The target is a bacterial DUF5069 domain-containing protein.

Target sequence: MKANLAKVKQLAKDLRKDYPRSPREKLGGYVIAARSADKCRAFLLDMNGEYNYWPCSLASQWFSFTGITPEQFKEVVATGATDEELSKWIEGASAVKDPDAVLKWNNTMRDMKLSEMSLQAQRYLEEYIPQFVPPPRPVYVWFDVYDLEERRFS

Starting minibinder: MSSKEIIKKILEEVKEAMENGEGHLVPSLENLDKEKVNVKELVRELEKHYDVEILKGDMGEALLSLIDKKTGRPLYVPAGDYDEFSELAKQ

Predicted complex (target, then binder):
Amino acid sequence: MKANLAKVKQLAKDLRKDYPRSPREKLGGYVIAARSADKCRAFLLDMNGEYNYWPCSLASQWFSFTGITPEQFKEVVATGATDEELSKWIEGASAVKDPDAVLKWNNTMRDMKLSEMSLQAQRYLEEYIPQFVPPPRPVYVWFDVYDLEERRFS
Amino acid sequence: MSSKEIIKKILEEVKEAMENGEGHLVPSLENLDKEKVNVKELVRELEKHYDVEILKGDMGEALLSLIDKKTGRPLYVPAGDYDEFSELAKQ
């Protein structure tokens, strides 16, 4: 596959000024993956700011589930692939072929309560949430940390 | 259960997660008894089958990167505190 950073630039958000898509937004049928695409495009252009493409706790979940590596995904994103092209690529590359398995996994991720996360993650978020998540902030699930901080619930 | 038996069980769980994909949860080593199990030996045994790297997650956790040497399939296994796991793996 051949890189085309000019095309990547046409598609990318400048994450120094803007937010990546919500972890709730799907790409190729998977929650988190749209967010990873935004972070990957910005990373390739040195426009990611504080957003880390890899390693990433959130992205590791969908990479582990699908069997796609962060390097494989980055290579495809670097070609200037559109979201439609990435979606088709993800569907073909994923080890998971049963749409009901994908649905169940998406709901498992949507439902990931803070109390079900590791104690390491709970300790981190106990300090993080008061600093970065604006009040009022009834944070119960992992995805809410991102969407509340990024003001998607008003 | 001995350290060697625990390590063998972990290898089997990783292999199952790698091979079955659909519906399988990512194994976790967060509750591994590190006084009972030699972490350096665990990593050495994993290295026989996988390319192994210890990554740091966004929340300070160890993410154990396992890439199947034959297939290239990744698995990213949470393994507790990054600094603790990394130090034990060096010994």

All structures and outcomes here are computed predictions, not laboratory measurements.

The binder's E61 hydrogen-bonds to target S57, and its P74 rests against target G67 and T69. In the model, does E61R with P74A tighten or loosen the complex? It loosens it greatly. Both new side chains only graze the target, so either lost interaction could be responsible. The starting design remains the running best.

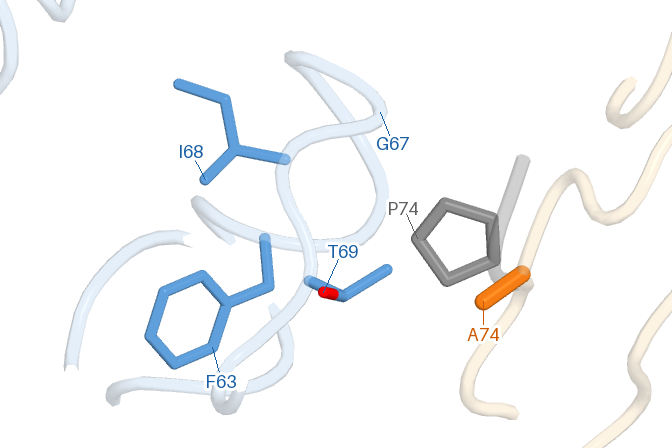
P74A beside target G67 and T69, with the old side chain gray, the new one orange and target residues blue. Only one of the repeated predictions is pictured each time, with dashes for its possible hydrogen bonds; the description keeps to bonds found in a majority of the models.

Binder L55 lies against target W54 and P55, and binder P74 against target G67 and T69. Is L55D with P74W predicted to make binding less effective? Yes, less effective. Aspartate loses W54 and tryptophan loses G67; a charged group probably suits the aromatic W54 poorly.

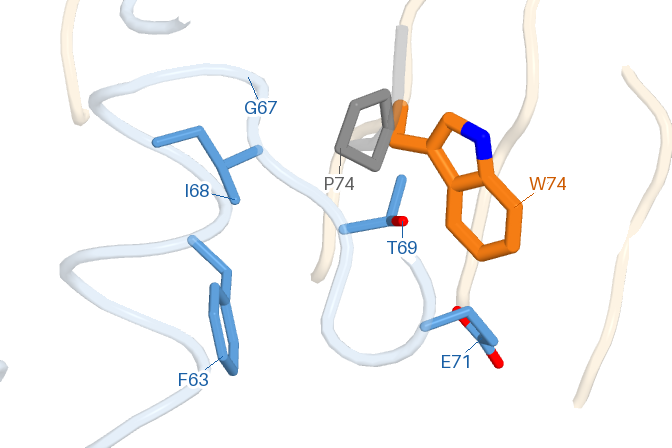
P74W near target G67, T69 and E71.

The binder's loop residue E22 touches target V96 and hydrogen-bonds to the backbone of K97 and D98, while binder H24 grazes target F65. Do E22L and H24L leave predicted binding better or worse? Better, and both are carried forward. L22 settles against target F65, while L24 has no steady partner. Gaining a hydrophobic contact and escaping D98's like charge may explain it.

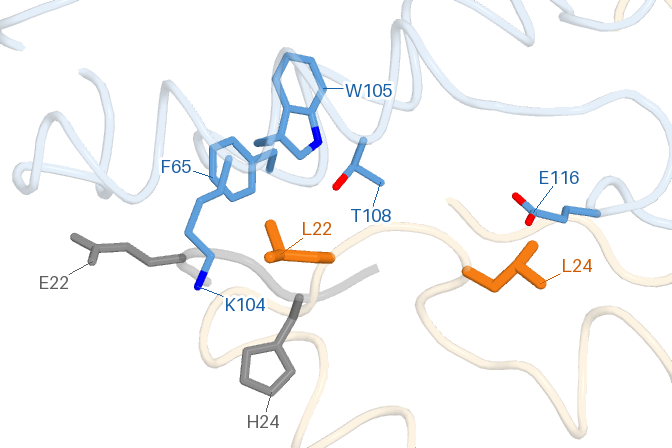
E22L and H24L near target F65 and W105, with the old binder overlaid on the new pose.

Binder L22 now touches target F65, and binder P74 still meets target G67 and T69. Do L22F and P74S tighten or loosen the modelled complex? They loosen it greatly. Phenylalanine adds target A101 and serine hydrogen-bonds to the target backbone, so their contacts do not explain the drop. Losing proline's rigidity, or binder R73's bond to target S64, may matter.

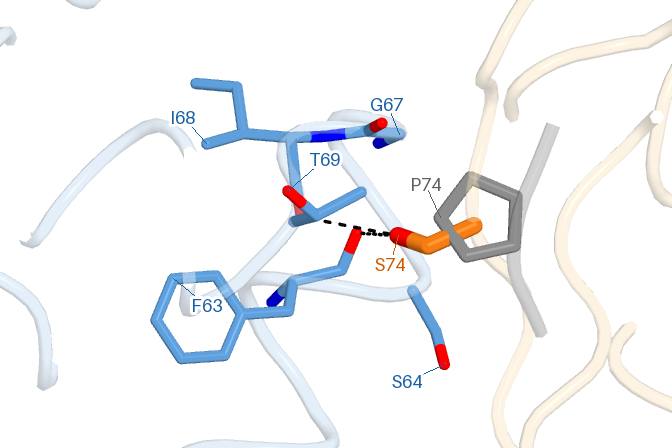
P74S beside target F63, G67 and I68.

Binder G60 skims target Q120, and binder R73 hydrogen-bonds to the backbone of target S64 and F65. Are G60Q and R73S expected to render the binder less effective? Yes, far less. This variant cannot be placed reliably on the target. Glutamine may crowd the glycine site, and serine is probably too short to replace arginine's bonds.

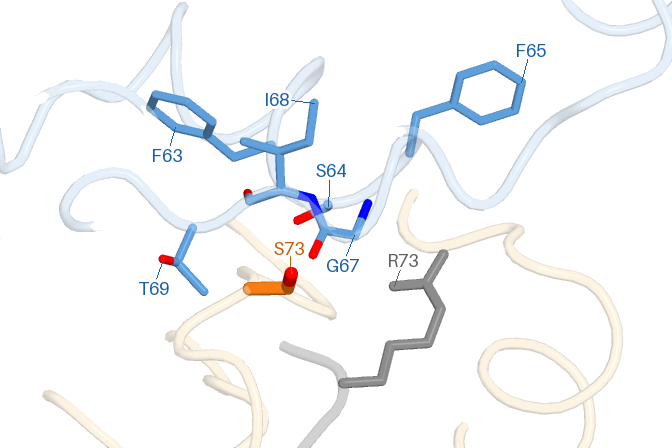
R73S near target S64 and F65, with the variant overlaid on the earlier design's pose.

The binder's L55 contacts target W54 and P55, and its P74 contacts target G67 and T69. Is predicted binding better or worse with L55I and P74Q? Much worse. Isoleucine loses W54, glutamine loses G67, and binder Y76 loses packing against target S60 and S64, suggesting a disturbed fit along its strand.

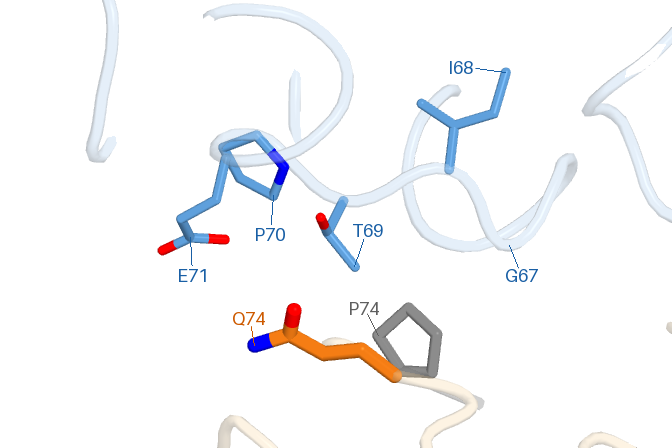
P74Q near target G67, T69 and P70.

Binder D58 and E61 both hydrogen-bond to target S57, and D58 also touches target C56. Do D58L and E61Q tighten or loosen the computed complex? They loosen it. Glutamine keeps a bond to S57, but leucine finds no lasting contact and neighbouring M59 loses some packing. Aspartate may hold this binder loop in place.

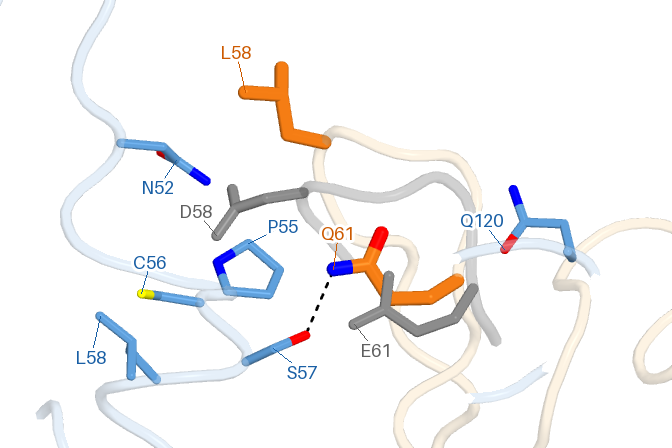
D58L and E61Q near target C56 and S57.

Binder N20 and G23 only brush target F65 and Q61, respectively. Are N20R and G23A predicted to make binding less effective? No, more effective, and both join the running best. Their own contacts stay faint, but binder G21 gains a backbone hydrogen bond with target F65, and binder L24 reaches target M112. The benefit may come from a better-seated loop.

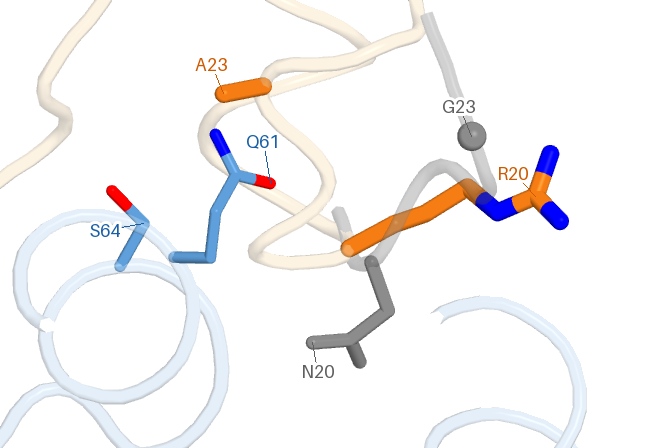
G23A and N20R with target Q61 and S64, the old binder overlaid on the new pose.

Binder L24 leans on target M112, and binder D81 grazes target Q120. Do L24W and D81N leave predicted binding better or worse? Neither; it looks about equal, and they are not kept. Tryptophan adds target W105 and T108, and asparagine hydrogen-bonds to Q120, but reduced contact between binder D58 and target S57 may offset this.

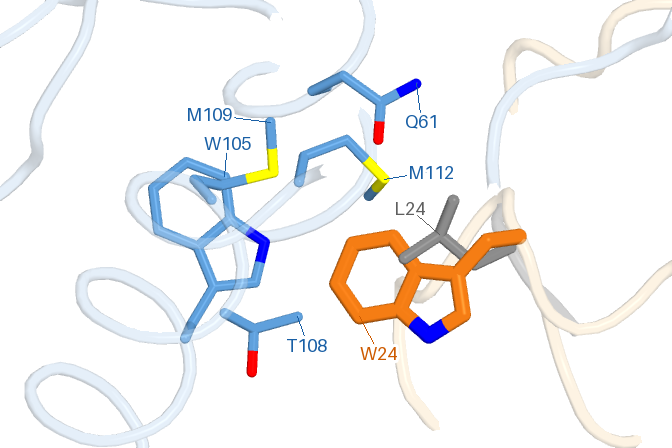
L24W beside target W105, T108 and M112.

Binder E30 touches target S118, while binder L55 covers target W54 and P55. In the model, do E30D and L55I tighten or loosen the complex? They loosen it. Both positions keep their partners, so the cause may be indirect, such as the lost bond between binder G21 and target F65.

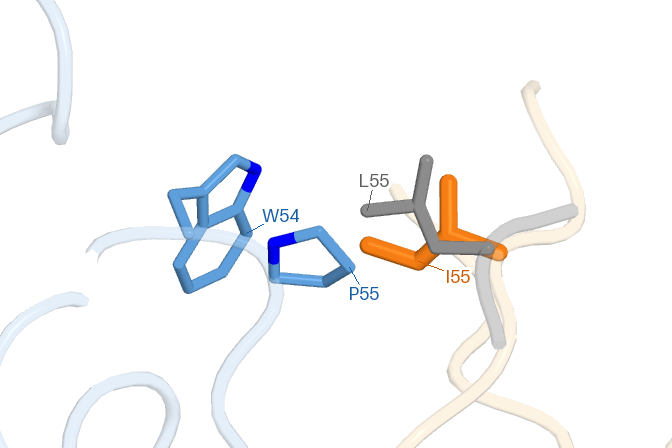
L55I beside target W54 and P55.

Binder E61 hydrogen-bonds to target S57, and binder L75 skims target S64. Do E61L and L75Y make modelled binding less effective? Yes, less effective. Leucine meets target Q120 and tyrosine rests on S64, but this apparently cannot repay the lost hydrogen bonds to target S57 and F65.

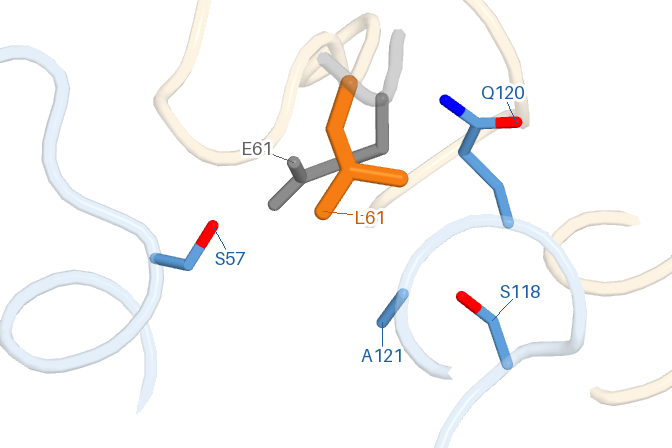
E61L near target S57 and Q120.

Binder M59 nestles among target M117, A121, Y124, L125 and W142, while binder D81 brushes target Q120. Is predicted binding better or worse with M59F and D81N? Worse. Phenylalanine keeps the pocket contacts and asparagine bonds to Q120, yet binder G21 and L22 lose target F65. The rigid ring may shift how the binder sits.

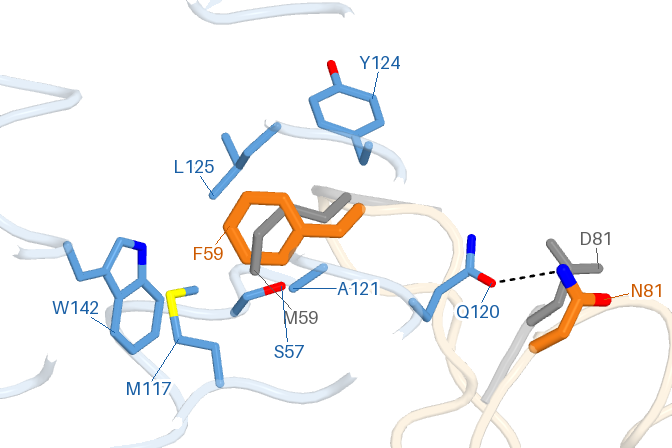
M59F and D81N with target Q120, Y124 and W142.

Binder E30 rests on target S118, whereas binder D83 has no steady target partner. Do E30Q and D83E tighten or loosen the modelled complex? They tighten it, and both are carried forward. Q30 adds a backbone hydrogen bond with target L119, and binder P78 reaches S118. E83 still lacks a steady contact, though the substitutions' contributions cannot be separated.

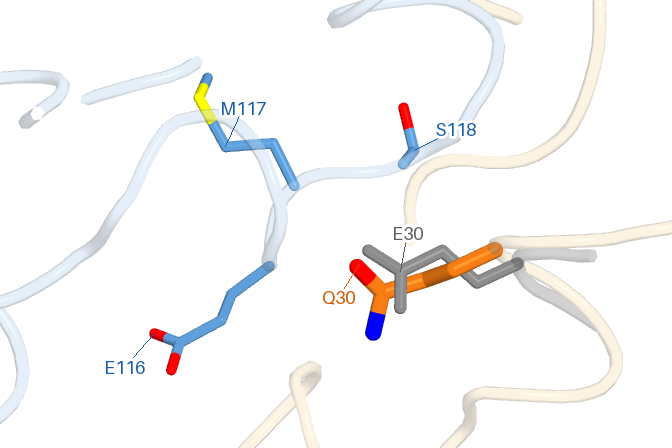
E30Q near target E116, M117 and S118.

Binder R73 bonds to the backbone of target S64 and F65, and binder A79 grazes target S118 and Q120. Are R73M and A79E expected to make binding less effective? Yes, far less. Methionine touches target G67 but cannot donate arginine's hydrogen bonds, a likely cost. Glutamate's contacts stay faint, and binder Q30 loses target S118 and L119.

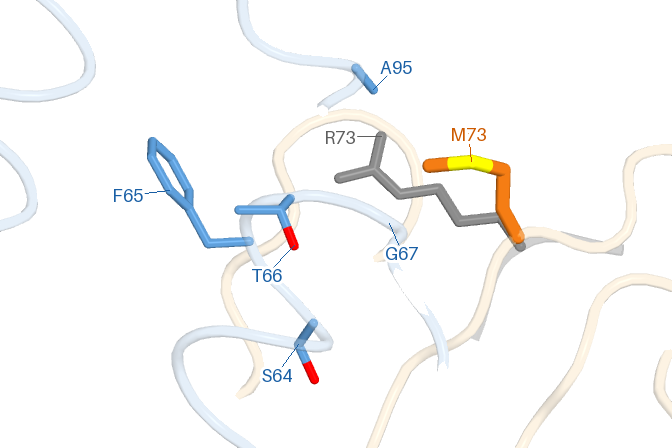
R73M beside target S64, F65 and G67.

Binder A23 brushes target Q61, and binder P74 sits against target G67 and T69. Do A23Y and P74E leave predicted binding better or worse than the running best? Much worse. Tyrosine finds no stable partner and glutamate keeps only T69, again suggesting that proline's shape suits this spot.

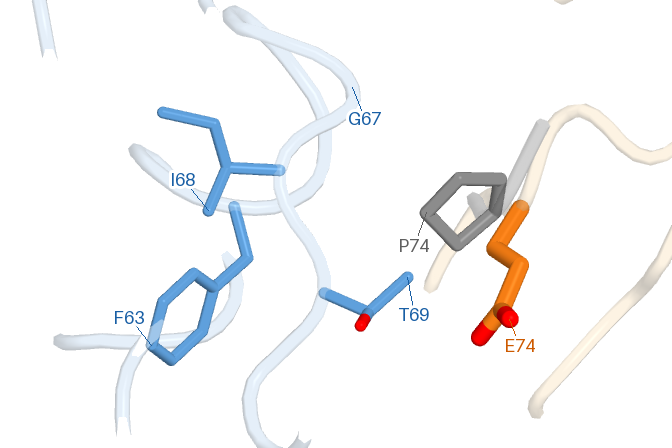
P74E beside target G67 and T69.

Binder D58 engages target C56 and S57, while binder M59 fills the pocket around target Y124 and W142. Do D58N and M59G tighten or loosen the computed complex? They loosen it greatly. Asparagine retains hydrogen bonds to S57, but glycine keeps only the backbone bond to target Q120. The emptied pocket is the likelier cause.

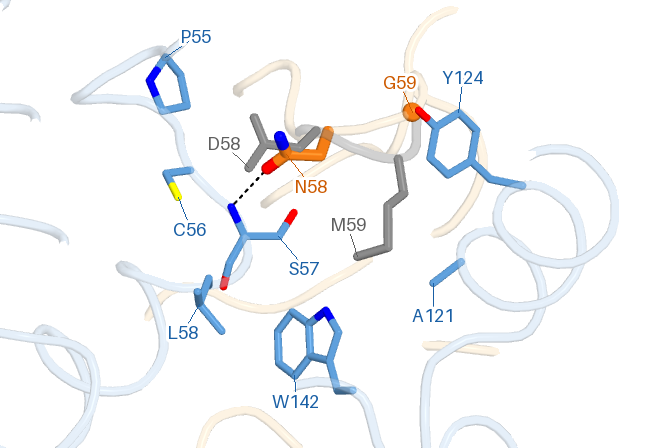
D58N and M59G with target S57, Y124 and W142.

Binder L22 lies against target F65, and binder L75 skims target S64. Are L22R and L75S predicted to render the binder less effective? Yes, far less. Serine still only skims S64, while arginine gives up F65 and approaches target K104, probably trading hydrophobic contact for charge repulsion.

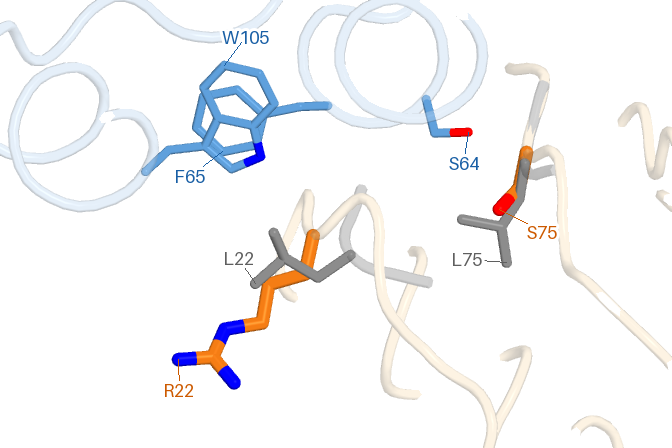
L22R and L75S near target S64, F65 and W105.

Binder M59 occupies the target's hydrophobic pocket, and binder Y76 contacts target W54, S60 and F63, with a backbone bond to S64. Is predicted binding better or worse with M59S and Y76N? Much worse. No reliable bound arrangement emerges, plausibly because small polar side chains cannot replace these large anchors.

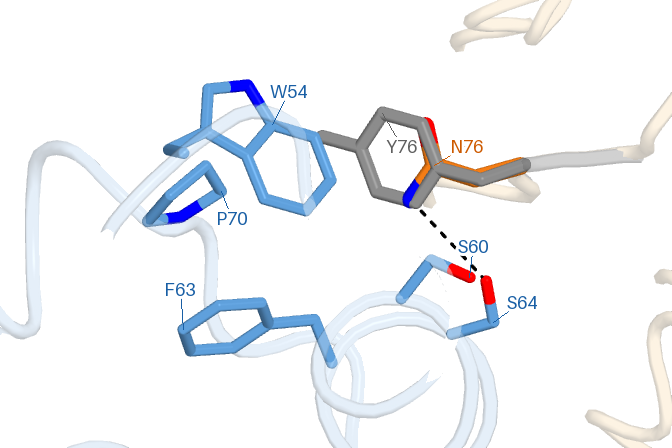
Y76N with target W54, S60 and F63.

The overall best design carries N20R, E22L, G23A, H24L, E30Q and D83E, and is predicted to bind far better than the start.

Final sequence: MSSKEIIKKILEEVKEAMERGLALLVPSLQNLDKEKVNVKELVRELEKHYDVEILKGDMGEALLSLIDKKTGRPLYVPAGDYEEFSELAKQ

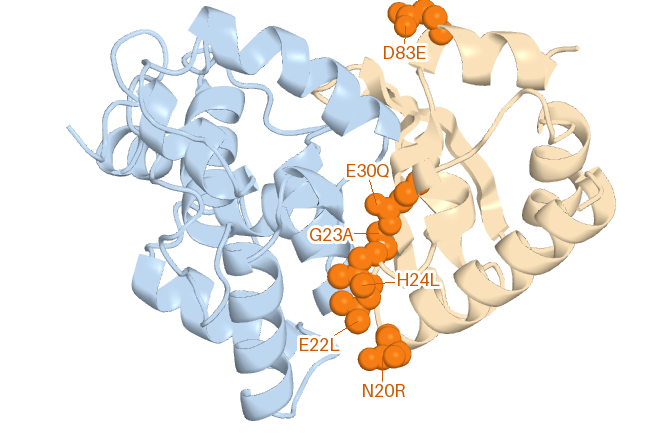
The final complex, with the target pale blue, the binder pale orange and the substituted side chains as orange spheres.

Because the substitutions come in pairs, preferences at single positions are inferences. The predictions favor a binder with flexible, hydrophobic M59 in the pocket around target Y124 and W142, with L55 and aromatic Y76 against target W54, and with P74 against target G67 and T69. They also favor hydrogen bonds from binder D58 and E61 to target S57, and from the binder's long R73 to the backbone of target S64 and F65.

Around that core, they favor leucine at binder position 22 against target F65, accompanied by R20, A23 and L24, and neutral glutamine at position 30 beside target S118, accompanied by E83. They disfavor charge at binder position 22, replacing P74 or L55, shrinking M59 or Y76, and removing the polar groups at 58, 61 or 73. Extra contacts from bulkier side chains bring no predicted gain here when established ones are lost.